# Fitting a helical minibinder to a DUF6393 family protein

A surface built from β-strands poses a mixed chemical problem. Valines, leucines and isoleucines offer nonpolar contact, but they lie among charged and polar side chains that give up water when a partner covers them. The target here, a DUF6393 family protein from Pseudomonadota, presents such a surface to a 77-residue helical minibinder. Nothing has been measured: the structures and all effects on binding are a model's predictions.

Target sequence: MSRLLQEVFSSPVPTGFQQVDVSARVRTIVPMGKTRSQVLAALETVSSSKIVIDLPEQLVVRHDKGRPMLDPDARSVVMTFSFNKQHNLTGVRAVYLKSQ

Starting binder: SREAQRYAAEIVEAMLDVVERGGASPSDYRAFDIFLDFLADHLDEIESKEELVAYARENFPEEFRIFLRLLERRRAQ

Predicted structure:
């Protein structure tokens, strides 16, 4: 598991429909000012990640751990990365939630 | 497909706003989950906002109503 996912999943496991804002944890691995290309490279080290939205100004990525039907601890993280016109990272929003 | 992606991004932002505020219902999370799976699998194939809306109404009409409500709330802020 990559350092990014290890940092996110070190948060307490959500229960029921609870969510955990993990934006700060993601920022420690992917800090402001990184280029869009550097963010993509960091995401390539994360197996099972899917790019959901791929725009010059925004990336949205989803990563699932476990299978919802088989694993009571199935979890997911949704990460949104925002970029300025120079293609530098200006924002991270990330939430960690139990998969349905 | 930039138009479709930007519309989808706005919906994702509206969902994140609800998650961060802590008021999301179980139906909201199910809709969120379904929408993200759909985007991951199909968004590159969608040519317009209207095509995205048509697909959502056809395939997840209940969840799409949730998306529209959330989007209206975000735009009203």
């Amino acid at each position: 598991m990559s350092r990014l996912l290890q940092e996110v999943f070190s948060s307490p496991v959500p229960t029921g429909f609870q969510q955990v804002d993990v934006s700060a944890r993601v920022r420690t691995i992917v800090p402001m000012g990184k280029t869009r290309s550097q963010v993509l490279a960091a995401l390539e080290t994360v197996s099972s990640s899917k790019i959901v939205i791929d725009l010059p100004e925004q990336l949205v990525v989803r990563h699932d751990k476990g299978r919802p039907m088989l694993d009571p601890d199935a979890r997911s993280v949704v990460m949104t990365f925002s970029f300025n016109k120079q293609h530098n990272l200006t924002g991270v929003r990330a939430v960690y939630l139990k998969s349905q | 497909s930039r138009e479709a992606q930007r519309y989808a991004a706005e919906i994702v932002e509206a969902m994140l706003d609800v998650v961060e505020r802590g008021g999301a219902s179980p139906s909201d999370y199910r809709a969120f989950d379904i929408f993200l799976d759909f985007l991951a699998d199909h968004l590159d194939e969608i040519e317009s906002k209207e095509e995205l809306v048509a697909y959502a109404r056809e395939n997840f009409p209940e969840e799409f109503r949730i998306f529209l409500r959330l989007l209206e709330r975000r735009r009203a802020q």

The binder meets the target mainly through helices 1 and 2. Each step makes one substitution in the running best, which at first is the starting binder.

## Step 1: L39F

L39, in binder helix 2, rests against the target's V52 and I53. By the model's reckoning, the L39F variant binds about as well as the running best. The phenylalanine touches V52 but not I53, which the binder's A8 now meets more closely. Nonpolar contact seems merely redistributed, and leucine stays.

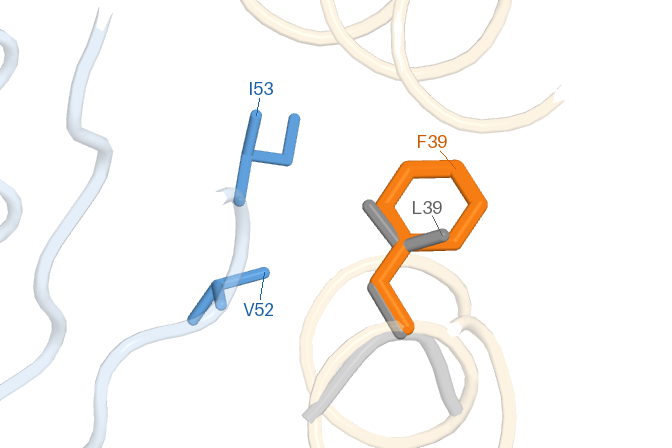
L39F beside target V52 and I53, with the old side chain gray, the new one orange and target residues blue. Dashes in these pictures mark polar contacts in a single prediction; the description keeps to bonds found in a majority of the models.

## Step 2: D33S

D33, in binder helix 2, makes a salt bridge and a backbone hydrogen bond with the target's R62. Following D33S, the modelled complex is about equally stable. Serine keeps the backbone bond and replaces the salt bridge with a hydrogen bond, so a neutral polar partner appears sufficient. D33 is retained.

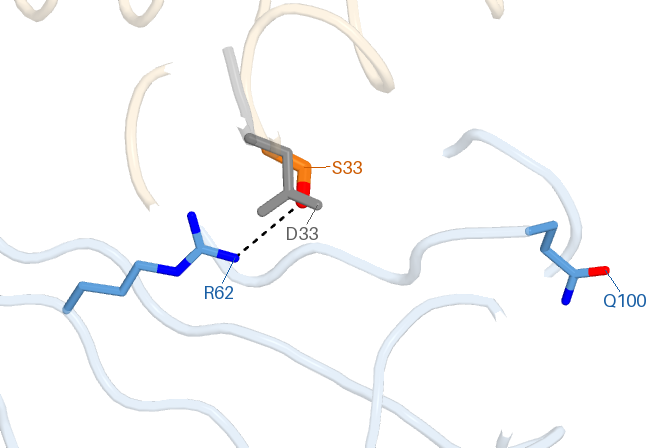
D33S with target R62 and Q100.

## Step 3: D17N

In binder helix 1, D17 pairs its charge with the target's R93. The sequence containing D17N is predicted to bind about as tightly as the running best. Asparagine hydrogen-bonds to R93, and the binder's R74 no longer sits near that like charge. Weaker attraction and reduced repulsion may cancel. D17 stays.

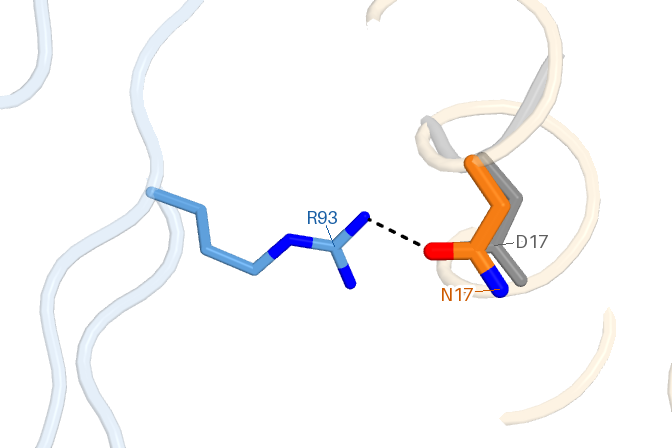
D17N with target R93.

## Step 4: A8K

A8, in binder helix 1, only grazes the target's I53. A8K probably impairs binding severely. The model cannot place this variant on the target with confidence, so there are no reliable contacts to read. A long, charged side chain may not fit beside this nonpolar strand. Alanine is kept.

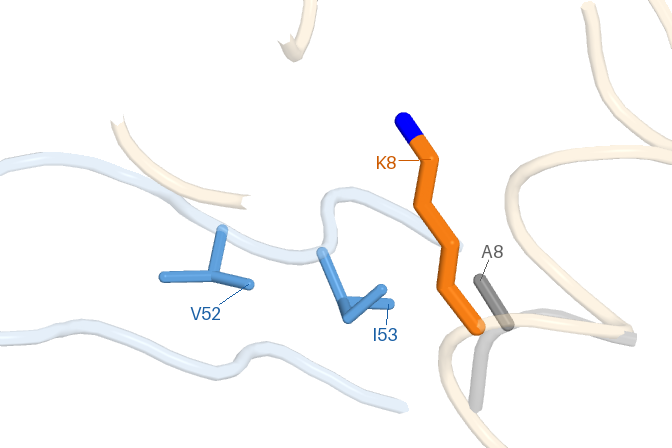
A8K with target V52 and I53.

## Step 5: Y29I

Y29, in binder helix 2, lies against the target's F17 and Q19 and hydrogen-bonds to Q19. When introduced into this binder, Y29I is predicted to improve binding. Isoleucine still touches Q19 but gives up both the hydrogen bond and F17. The lost contacts do not explain the gain, though a compact nonpolar group may seat the helix more comfortably. This variant becomes the running best.

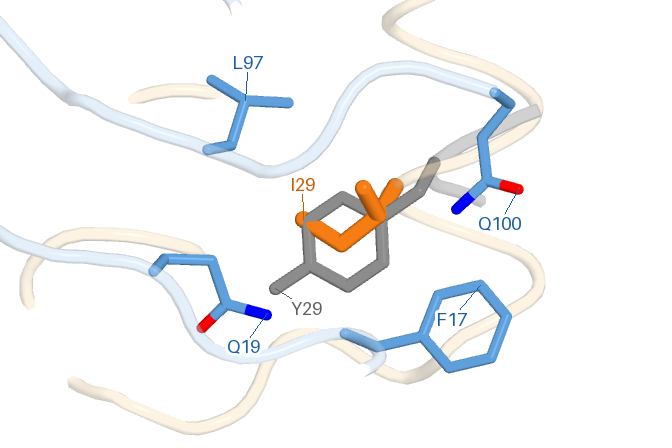
Y29I with target F17, Q19, L97 and Q100.

## Step 6: D37E

D37, in binder helix 2, forms a salt bridge with the target's R62 while lying near the target's negative D64. The model rates the D37E variant roughly level with the running best. The longer glutamate escapes D64 but hardly reaches R62, and the binder's P26 leaves target F17. Losing an attraction together with a repulsion plausibly changes little. D37 remains.

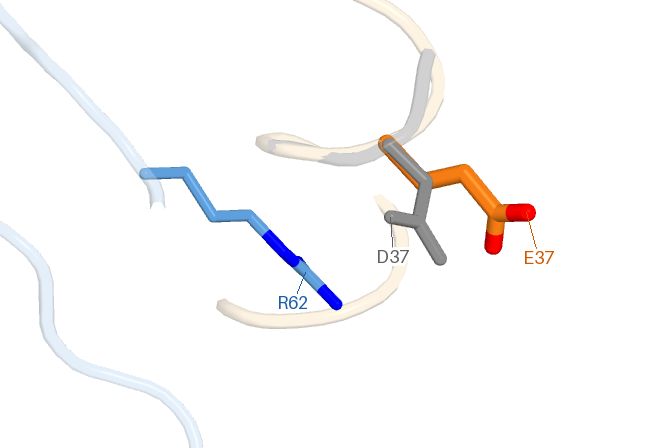
D37E with target R62.

## Step 7: A24F

A24, in the loop between binder helices 1 and 2, makes only glancing contact with the target's Q19. Following A24F, the computed stability of the complex is essentially unchanged. The new residue lies against Q19 and makes a backbone hydrogen bond with it. The loop apparently has room for a ring, but more contact brings no clear advantage, and alanine stays.

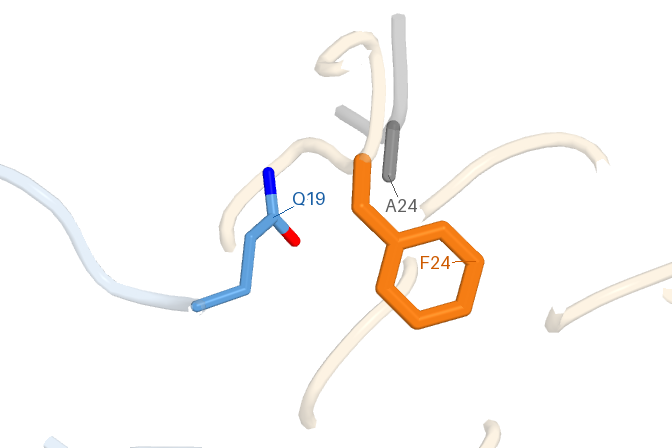
A24F with target Q19.

## Step 8: A8Y

The binder's A8, lightly touching target I53 from helix 1, is now replaced by tyrosine. The sequence containing A8Y is predicted to bind far more loosely. Again, no dependable arrangement of the complex emerges. Lysine and tyrosine differ in charge and shape but both are much larger than alanine, so lack of space is the simplest inference. A8 is retained.

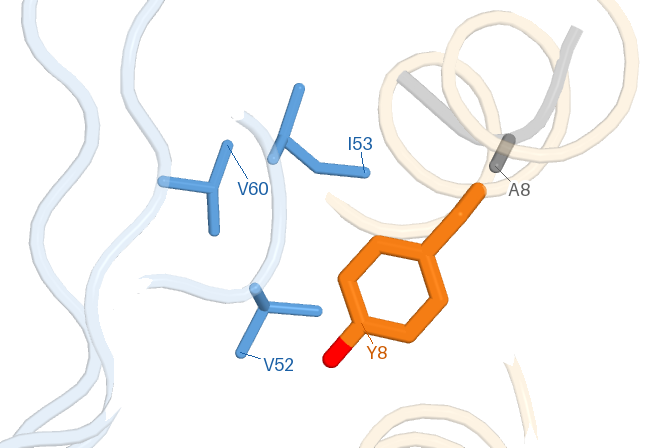
A8Y with target V52, I53 and V60.

## Step 9: E20S

E20, in binder helix 1, forms a salt bridge with the target's R93 but sits close to the target's acidic D21. E20S probably improves binding, according to the model. Serine rests against D21 without repelling it. Nearby, the binder's V19 reaches target L97, and backbone hydrogen bonds link binder L16 to target R93 and binder G23 to target Q19.

Removing the charge and shortening the side chain seem to let this end of the helix settle closer, while the binder's E13 and D17 remain available to R93. E20S joins Y29I in the running best.

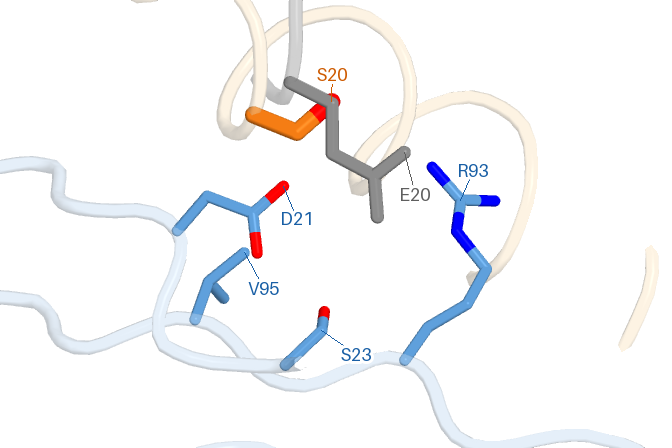
E20S with target D21, S23, R93 and V95.

## Step 10: A40L

A40, in binder helix 2, touches the target's K50. Introduced into this binder, A40L is expected to strengthen binding. Leucine keeps K50 and extends to V52, although the binder's Q5 loses its hydrogen bond to the backbone of target D54. Lysine has a hydrocarbon stem, so K50 and V52 together offer a nonpolar patch that leucine likely covers better than alanine. A40L is carried forward.

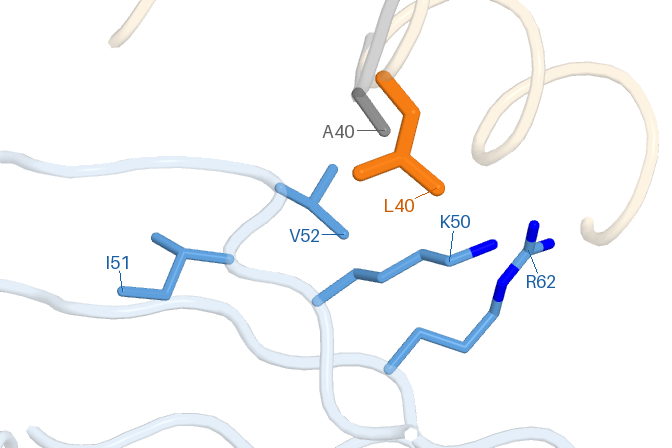
A40L with target K50, I51, V52 and R62.

## Step 11: I29N

In the current running best, I29 of binder helix 2 sits against the target's L97 and S99. By the model's reckoning, the I29N variant is a much weaker binder. Asparagine turns to Q19 instead, hydrogen-bonding to it and to the backbone of target F17. Binder Q5, S20 and D33 gain polar contacts, but binder V19, S20 and G23 lose their respective contacts with target L97, D21 and Q19.

Both tyrosine and asparagine hydrogen-bond to Q19 from this position, and both fare worse than isoleucine. That suggests a compact nonpolar fit matters more here than hydrogen bonding. I29 stays.

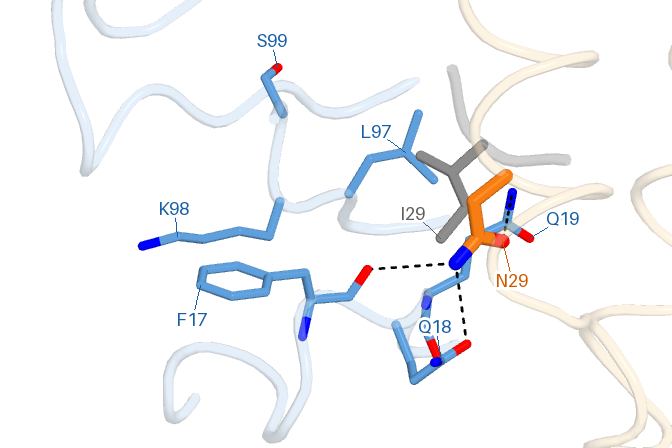
I29N with target F17, Q19, L97 and S99.

## Step 12: A24T

The binder's loop residue A24 now makes a backbone hydrogen bond with the target's Q19. Following A24T, the complex is predicted to be less stable. Threonine only brushes Q19. Binder V19, S20 and G23 again lose their contacts with target L97, D21 and Q19, while binder D33 gains contacts with target R62 and S99.

Size alone is an unlikely cause, since phenylalanine is tolerated in an earlier design. Threonine branches next to the backbone and may disturb the shape of the loop. Alanine is kept.

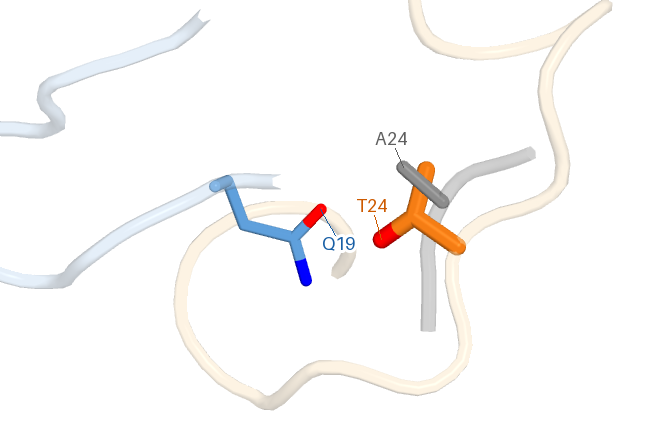
A24T with target Q19.

## Step 13: P26V

P26, early in binder helix 2, leans on the target's F17. The sequence containing P26V is computed to bind with much the same tightness. Valine meets the same aromatic ring, which suggests that either small nonpolar residue serves and that proline's rigidity is not essential. P26 remains.

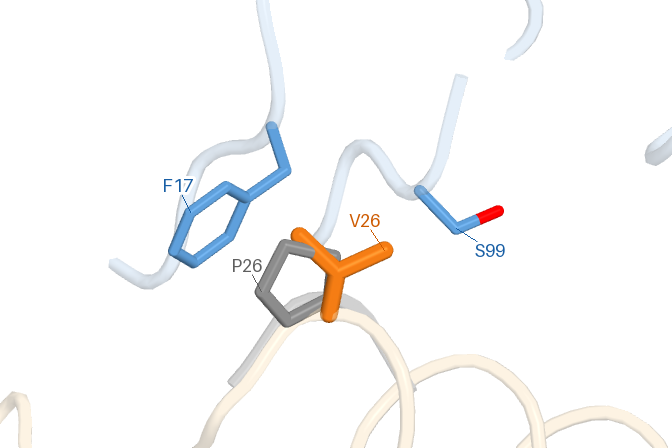
P26V with target F17 and S99.

## Step 14: L40F

L40, in binder helix 2, covers the target's K50 and V52. L40F probably makes little difference to predicted binding. Phenylalanine keeps K50 but loses V52, and the binder's D33 gains a salt bridge with target R62. Either large hydrophobic residue seems to cover this patch adequately, and leucine stays.

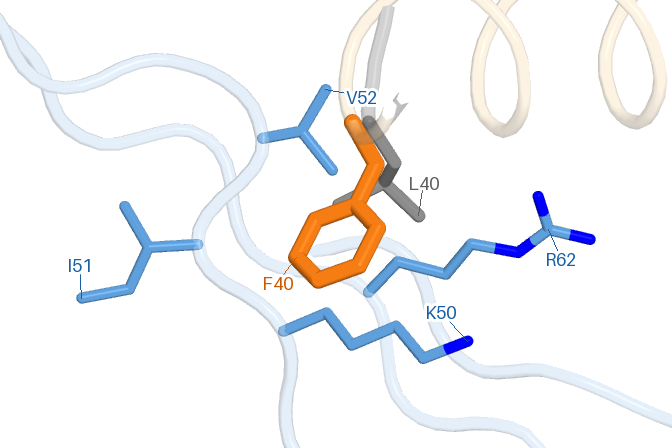
L40F with target K50, I51, V52 and R62.

## Step 15: V19S

The binder's V19, in helix 1, contacts the target's Q19, V95 and L97. When introduced into this binder, V19S has no clear effect on modelled binding. Serine scarcely touches those residues, while binder L16 picks up target V78. That may compensate, or valine may contribute less than its contacts imply. V19 is retained.

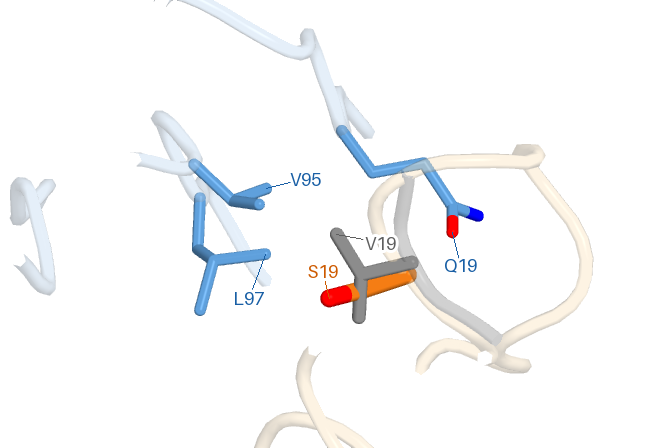
V19S with target Q19, V95 and L97.

## Step 16: L16W

L16, in binder helix 1, nestles against the target's T80, R93 and V95 and makes a backbone hydrogen bond with R93. The model judges the L16W variant a far weaker binder than the running best. Tryptophan extends to target V78 and A94 and hydrogen-bonds to T80, but the bond to R93 disappears. Binder V12 leaves target V60, and binder V19 stops nesting against target Q19 and L97.

Binder Q5, V19 and I29 form other contacts, apparently without making up the loss. The large ring likely props the helix away from the strands. L16 stays.

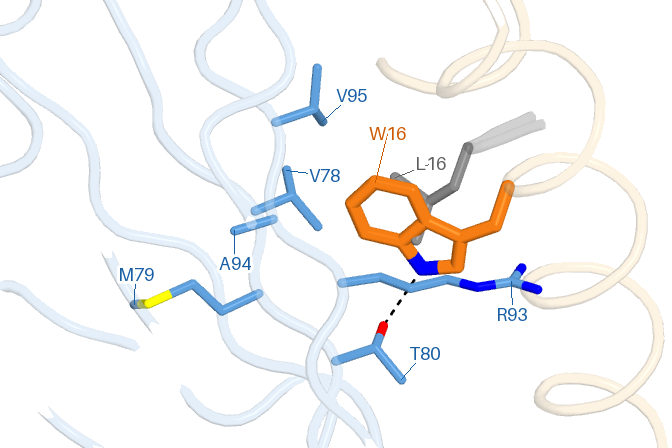
L16W with target V78, T80, R93, A94 and V95.

## The resulting design

The best design overall carries Y29I, E20S and A40L. It is predicted to bind far better than the starting binder, and its interface is modelled with confidence.

Final binder: SREAQRYAAEIVEAMLDVVSRGGASPSDIRAFDIFLDFLLDHLDEIESKEELVAYARENFPEEFRIFLRLLERRRAQ

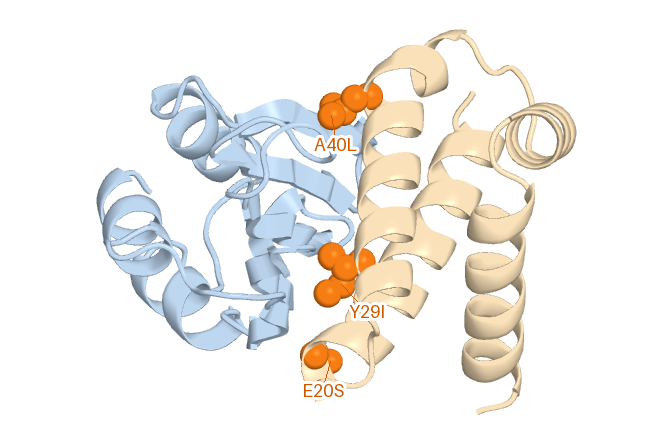
The whole final complex, with the target pale blue, the binder pale orange and side chains that differ from the start as orange spheres.

## What this target wants from a binder

The predictions favor nonpolar side chains sized to the strands beneath them. Binder position 16 suits leucine against target T80, R93 and V95. Position 29 suits isoleucine near target L97 and S99, and position 40 suits leucine or phenylalanine beside target K50. Binder A9, V12 and F32 add nonpolar contact in the final model, though none is varied here.

Position 20 does better with small, neutral serine than with glutamate beside the target's D21. Alanine is favored at position 8 and serves well in the loop at position 24. Binder positions 17, 19, 26, 33, 37 and 39 each tolerate the alternative tried, so the salt bridges from D17, D33 and D37 appear individually dispensable.

The predictions disfavor large side chains at binder position 8, tryptophan at 16, threonine at 24, and tyrosine or especially asparagine at 29. Extra hydrogen bonds or contacts are a poor guide when they come at the expense of how the neighboring residues sit on the target.